# A minibinder against a Pcc1-like subunit of the KEOPS complex

The target is a Pcc1-like subunit of the KEOPS complex from Haloferacales, possibly a single domain of it.

Target sequence: MAVHPCHRATDVALRLAVPRDAAGDLHAGIRATIAGRDGVDVETVDVVALRPRLNDLTVTVDASIRLAPGVEVDDLSETVGIHEARPR

Starting sequence of the 63-residue minibinder: PSAEEALREEMRRLRRVMRMLRRHVGPLLRRNPNVKVEVDSEEFTPRVKEMISEFVKIMKEEQ

Predicted complex (target, then binder):
């Protein structure tokens, strides 16, 4: 039993930035960025697209997440590093 | 800046992007070769975009 009873599962499409010089695995960095906000748990991440820039890497992902009560998908775009978030 | 200096800076930028692609994107493409790589940033000249695109194509073919 690895789920919070109060959290709701949702599927989202995200566009986010990972710094060029980020250490370690890109996939781990993506998960950390999404989970940087309280009330968000990441279940799965599927990288759909990448857009290289001079100083960072813009990543489009399809993710399955769990949201605490009162947290909405639209709120995710306010997270540092997340440029866009929408339900899928 | 001179034409020579501009070219050297352009090549430095290209090397930085290629290193980032090899470090972070190569492993991802081995995991999922269908990931789309879009080389369209306005930060790059058309020449640099073409070179990055060819590098990405080669990386995908090696999977």
């Amino acid at each position: 039993m690895a789920v919070h009873p109060c959290h709701r599962a949702t599927d989202v499409a995200l566009r986010l930035a990972v710094p060029r010089d980020a250490a370690g695995d890109l996939h781990a960095g993506i998960r950390a960025t999404i989970a940087g906000r309280d009330g968000v748990d990441v279940e799965t991440v599927d990288v759909v697209a990448l857009r290289p820039r001079l100083n960072d890497l813009t990543v489009t992902v399809d993710a399955s997440i769990r949201l605490a009560p009162g947290v909405e998908v639209d709120d995710l775009s306010e997270t540092v590093g997340i440029h866009e978030a929408r339900p899928r | 800046p001179s034409a020579e200096e501009a070219l050297r800076e352009e090549m430095r930028r290209l090397r930085r992007v290629m290193r980032m692609l090899r470090r972070h994107v190569g492993p991802l493409l081995r995991r999922n070769p269908n990931v789309k790589v879009e080389v369209d940033s306005e930060e790059f000249t058309p020449r640099v975009k073409e070179m990055i695109s060819e590098f990405v194509k080669i990386m995908k073919e090696e999977q």

The site centres on a target strand running from V47 to P52 and the loop after it, which carries R53 and L54. Target L57 and the stretch around R20 lie alongside. The binder meets this surface with its first helix and the loop that follows, whose backbone hydrogen-bonds to the strand.

All structures and binding effects here come from computation, not measurement. Each variant is compared with the parent sequence, meaning the best design so far.

## 1. K36→P

With K36→P in the binder loop, predicted affinity roughly matches the parent's. Lysine forms backbone hydrogen bonds with target V48 and L50 and touches A49. Proline, which has no amide hydrogen to donate, keeps only the L50 bond. New contacts from binder M20 to target D56 and binder V37 to target L50 may compensate. The mutation is not kept.

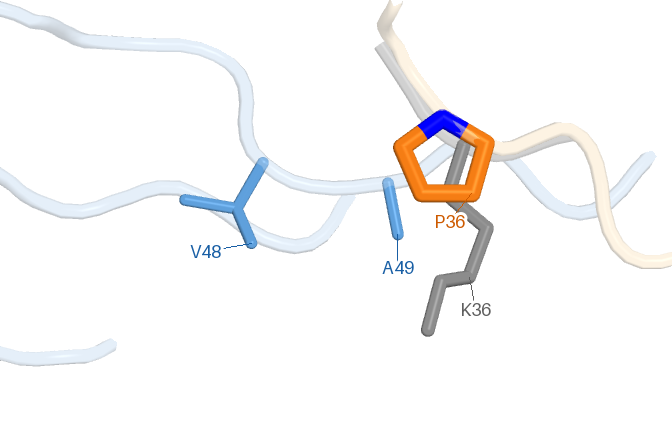
K36→P, with the old side chain in gray, the new one in orange and target V48 and A49 in blue. Only one of the repeated predictions is pictured each time, with dashes for its possible hydrogen bonds; the text follows the consensus of the predictions, so the two can differ.

## 2. S41→D

The loop mutation S41→D seems binding-neutral in the prediction. Serine only grazes target R51, P52 and R53. Aspartate forms a salt bridge with R53, but binder E43 loses its hydrogen bond to the target L54 backbone, so the effects may cancel. S41 stays.

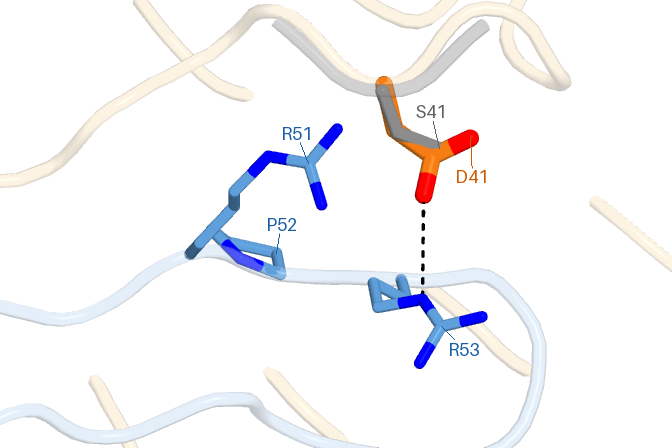
S41→D beside target R51, P52 and R53.

## 3. R13→Q/D40→A

Modelled binding strength for R13→Q/D40→A seems level with the parent's. In the helix, glutamine lies against target L54 as arginine does. In the loop, alanine gives up the salt bridge with target R51, and binder L21 also loses touch with target P52. The pair is tolerated, though its separate effects are unknown, and neither mutation is kept.

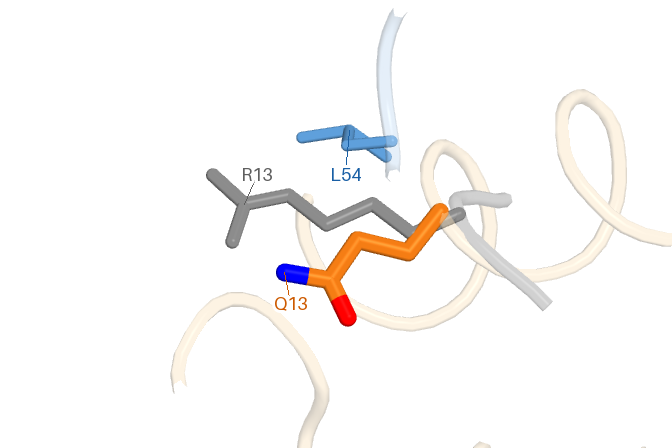
R13→Q beside target L54.

## 4. L28→K

With L28→K in the helix, predicted affinity falls sharply. Leucine rests on target V47 and L50, whereas lysine retains only V47. The likely cost is placing a charge on a hydrophobic patch while uncovering part of it. A new salt bridge from binder E38 to target R51 does not rescue the variant, and L28 stays.

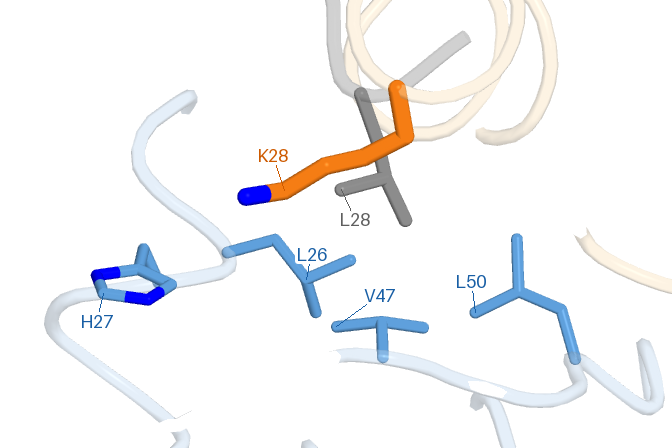
L28→K among target L26, H27, V47 and L50.

## 5. F44→Y

F44→Y, in the loop, seems to hurt predicted binding badly. Both rings contact target P52, R53 and L54, and tyrosine adds hydrogen bonds to the backbone of the first two. Binder L21, meanwhile, loses target P52. Perhaps the new bonds fail to repay the cost of stripping water from the hydroxyl and accommodating it. F44 stays.

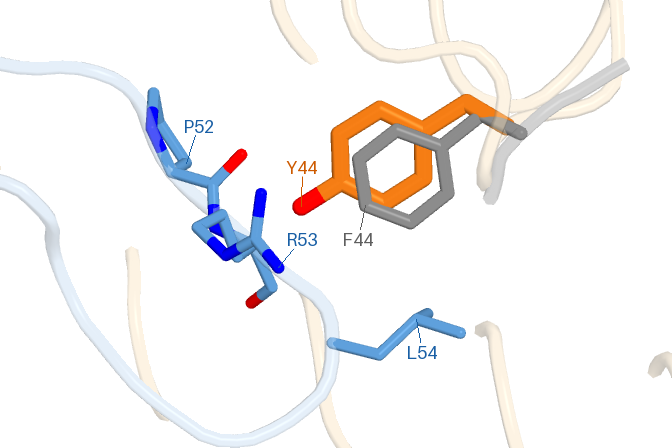
F44→Y against target P52, R53 and L54.

## 6. E43→S

Computed binding strength for E43→S seems lower than the parent's. This loop glutamate leans on target L54 and hydrogen-bonds to its backbone. Serine makes no lasting contact, probably because it is too short to reach. E43 stays.

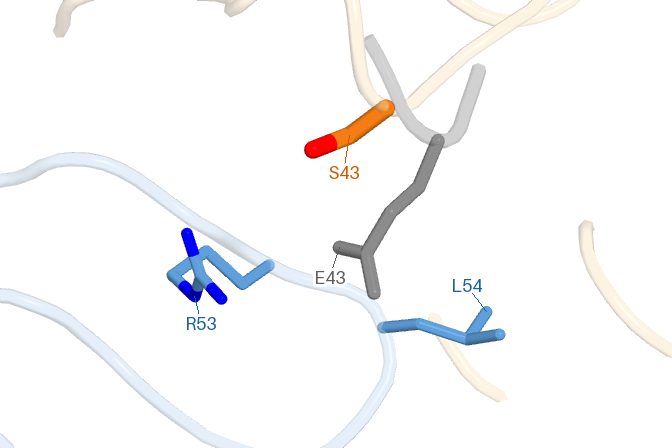
E43→S near target R53 and L54.

## 7. D40→E

With D40→E, predicted affinity decreases. Both acids touch target R51 and form a salt bridge with it, so the contacts do not explain the loss. Preserving a charge does not guarantee an equivalent design, and D40 stays.

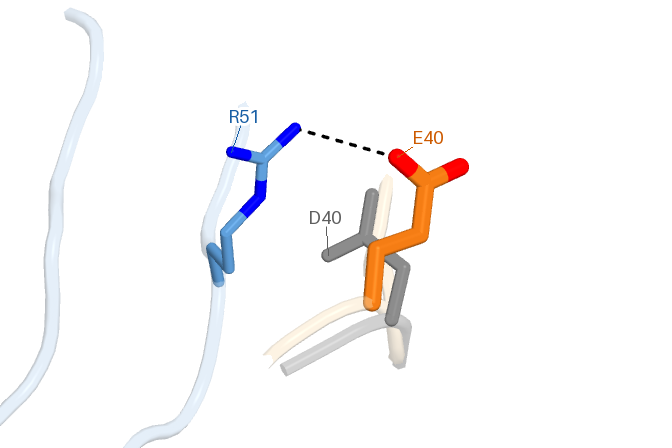
D40→E beside target R51.

## 8. K36→S

K36→S looks neutral for modelled binding. Serine keeps the backbone hydrogen bonds with target V48 and L50 and the contact with A49. Together with the proline variant, this suggests that the lysine side chain contributes little. The parent sequence is unchanged.

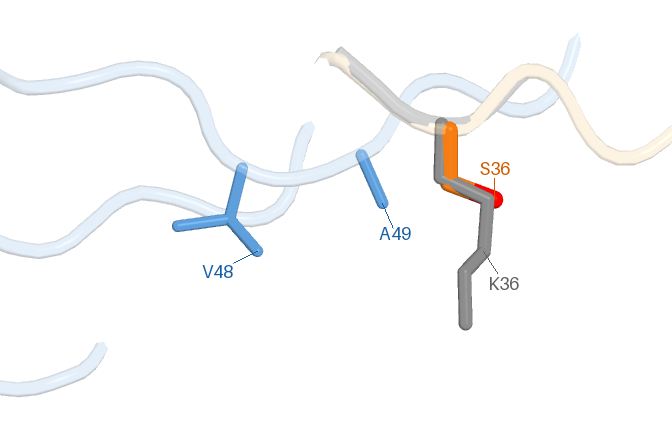
K36→S beside target V48 and A49.

## 9. E38→I

Predicted binding strength for the loop variant E38→I seems higher than the parent's. The backbone hydrogen bond with target L50 persists, and isoleucine now lies against target R51. A β-branched side chain favors an extended backbone and can cover arginine's aliphatic stem, either of which may explain the gain.

Binder D40 loses its close packing with target R51 while keeping the salt bridge, and binder F44 loses target P52. E38→I joins the parent sequence.

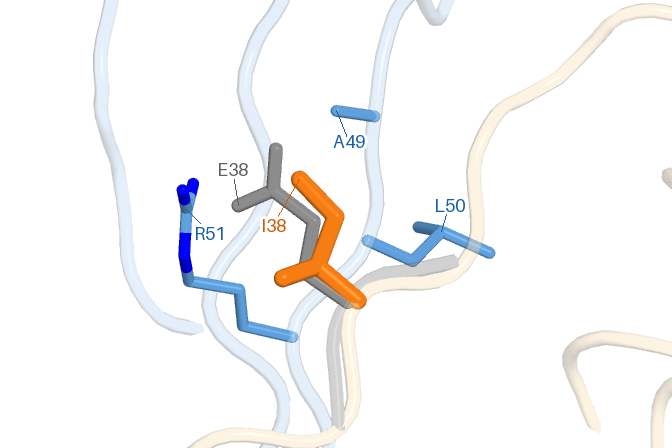
E38→I alongside target A49, L50 and R51.

## 10. D40→Q

With D40→Q, computed affinity drops below that of the new parent. Neutral glutamine loses the salt bridge to target R51 and finds no stable replacement. Charge may matter here, but it cannot be the whole explanation: on the earlier parent, glutamate keeps the bridge and fares worse, while alanine is tolerated alongside R13→Q. D40 stays.

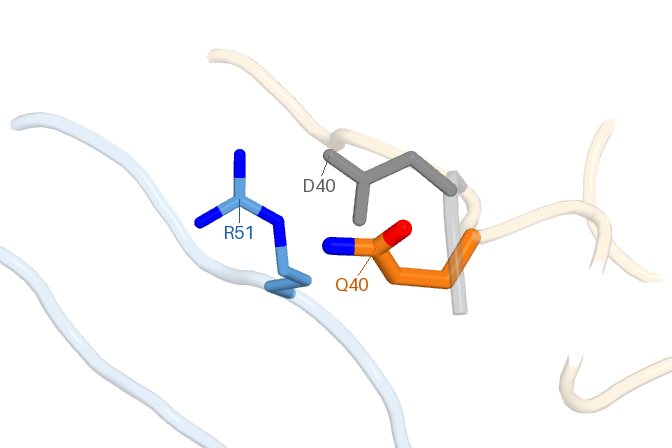
D40→Q beside target R51.

## 11. S41→G

S41→G seems to leave predicted binding about the same. Serine brushes target P52 and R53, and glycine brushes only R53. As with aspartate, the side chain here appears to matter little. The mutation is not kept.

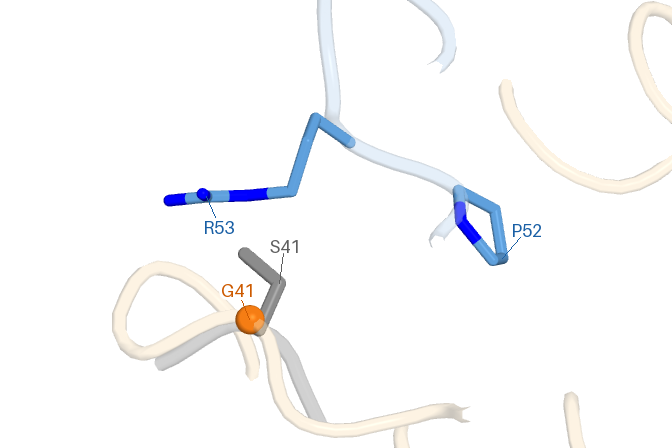
S41→G near target P52 and R53.

## 12. H24→Q/F44→Y

Modelled binding for H24→Q/F44→Y seems weaker than the parent's. Helix position 24 trades a contact with target L26 for one with R20. Tyrosine keeps the ring's contacts with target R53 and L54 and hydrogen-bonds to the backbone from P52 to L54. Its earlier result makes tyrosine a suspect, but this pair cannot apportion the loss. Neither mutation is kept.

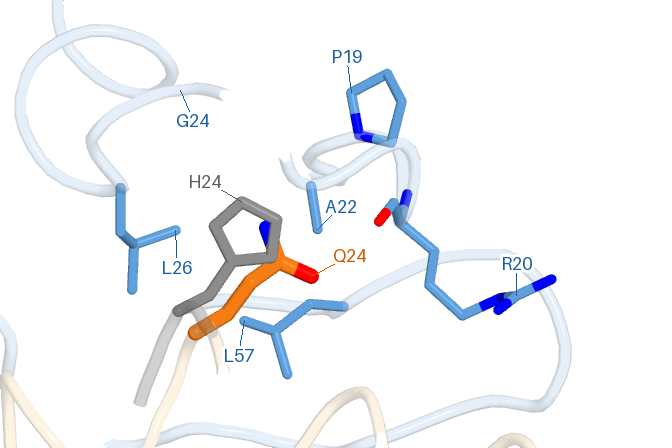
H24→Q among target residues including R20, A22, L26 and L57.

## 13. V25→A/K36→P

With V25→A/K36→P, predicted affinity increases. In the helix, valine sits against target L50, while the smaller alanine only skims L50 and L57. Proline again loses the hydrogen bond to target V48, but keeps the L50 bond and the A49 contact.

Elsewhere, binder V17, M20 and H24 gain contacts with target L54, D56 and A22, respectively, suggesting that the helix settles differently. Proline alone is neutral on an earlier parent and alanine is untested alone, so the credit belongs to the pair. Both are carried forward.

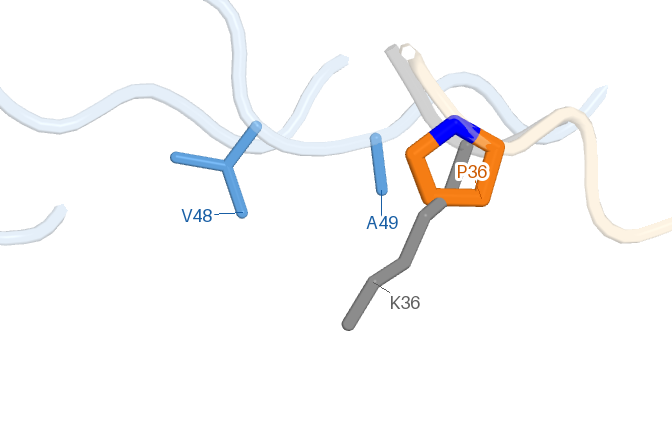
K36→P beside target V48 and A49.

## 14. E43→D

E43→D appears binding-neutral in the model. Aspartate preserves both the contact with target L54 and the hydrogen bond to its backbone. Set against the serine result, this suggests that either acid has enough reach. E43 stays.

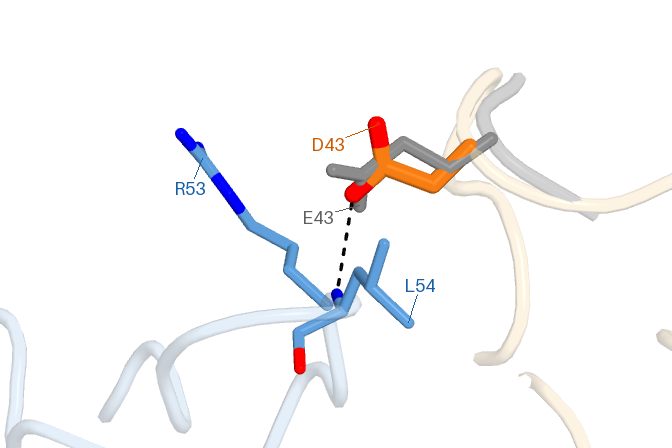
E43→D near target R53 and L54.

## 15. L21→N/V37→I

Predicted binding strength for L21→N/V37→I seems far lower than the parent's. Helix residue L21 rests on target P52, which asparagine scarcely reaches. In the loop, isoleucine keeps valine's contacts with target L50 and P52. Binder R23 and H24 also lose their hold on target A22. A polar residue in a hydrophobic contact is a plausible cause, though the added bulk at 37 may contribute. Neither mutation is kept.

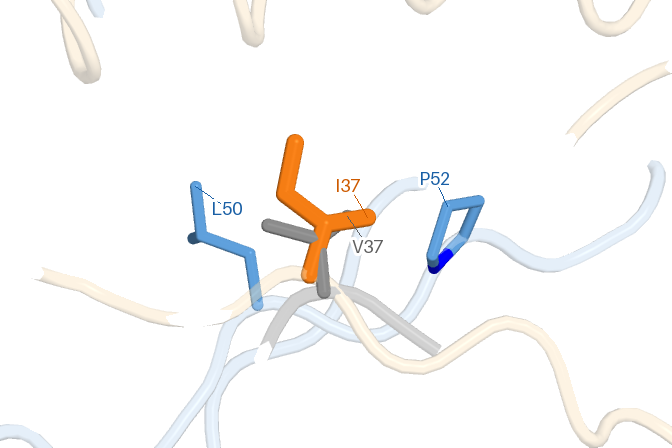
V37→I against target L50 and P52.

## 16. H24→L

With H24→L, computed affinity rises. In this parent, histidine hydrogen-bonds to the target R20 backbone and touches A22. Leucine instead meets target L57, and binder R23 gains hydrogen bonds to the backbone of target R20 and G24. The benefit may come from adding a hydrophobic contact while a neighbour takes over the polar role. The mutation is kept.

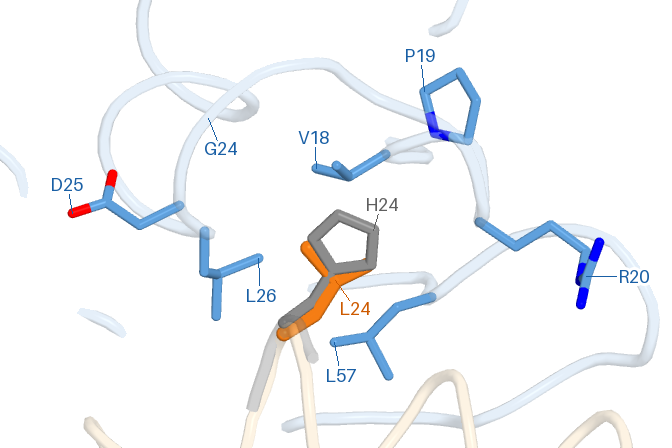
H24→L among target residues including R20, G24, L26 and L57.

## The resulting design

The best design carries H24→L/V25→A/K36→P/E38→I. It is predicted to bind far better than the starting design, and its interface is modelled with confidence.

Final sequence: PSAEEALREEMRRLRRVMRMLRRLAGPLLRRNPNVPVIVDSEEFTPRVKEMISEFVKIMKEEQ

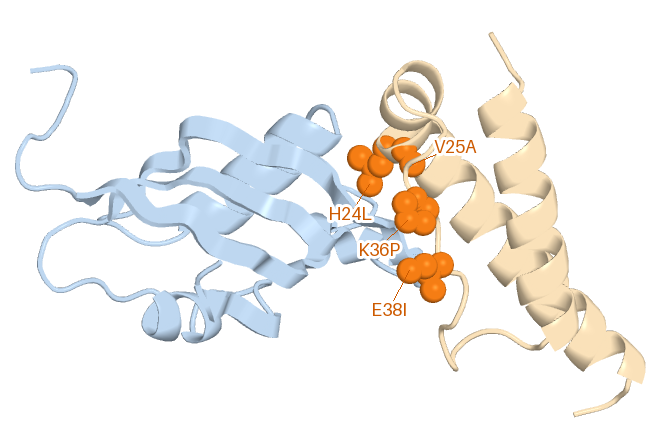
The final complex, with the target in pale blue, the binder in pale orange and the side chains that differ from the start as orange spheres.

## What this target wants from a binder

The predictions favor a hydrophobic helix face. Binder L28 covers target V47 and L50, binder M20 and L21 meet target P52, and binder L24 reaches target L57. A small alanine at 25 is favored when paired with proline at 36.

In the binder loop, they favor backbone hydrogen bonds to target L50, with isoleucine at 38 and aspartate at 40 facing target R51. Around target L54, the binder does best with either acid at 43 and phenylalanine at 44. Binder positions 36 and 41 tolerate the substitutions tried.

The changes to avoid in the binder are lysine at 28, tyrosine at 44, serine at 43, glutamate or glutamine at 40, and the L21→N/V37→I pair. Overall, the predictions favor preserving nonpolar contact along the strand, and an extra hydrogen bond or salt bridge is no assurance of improvement.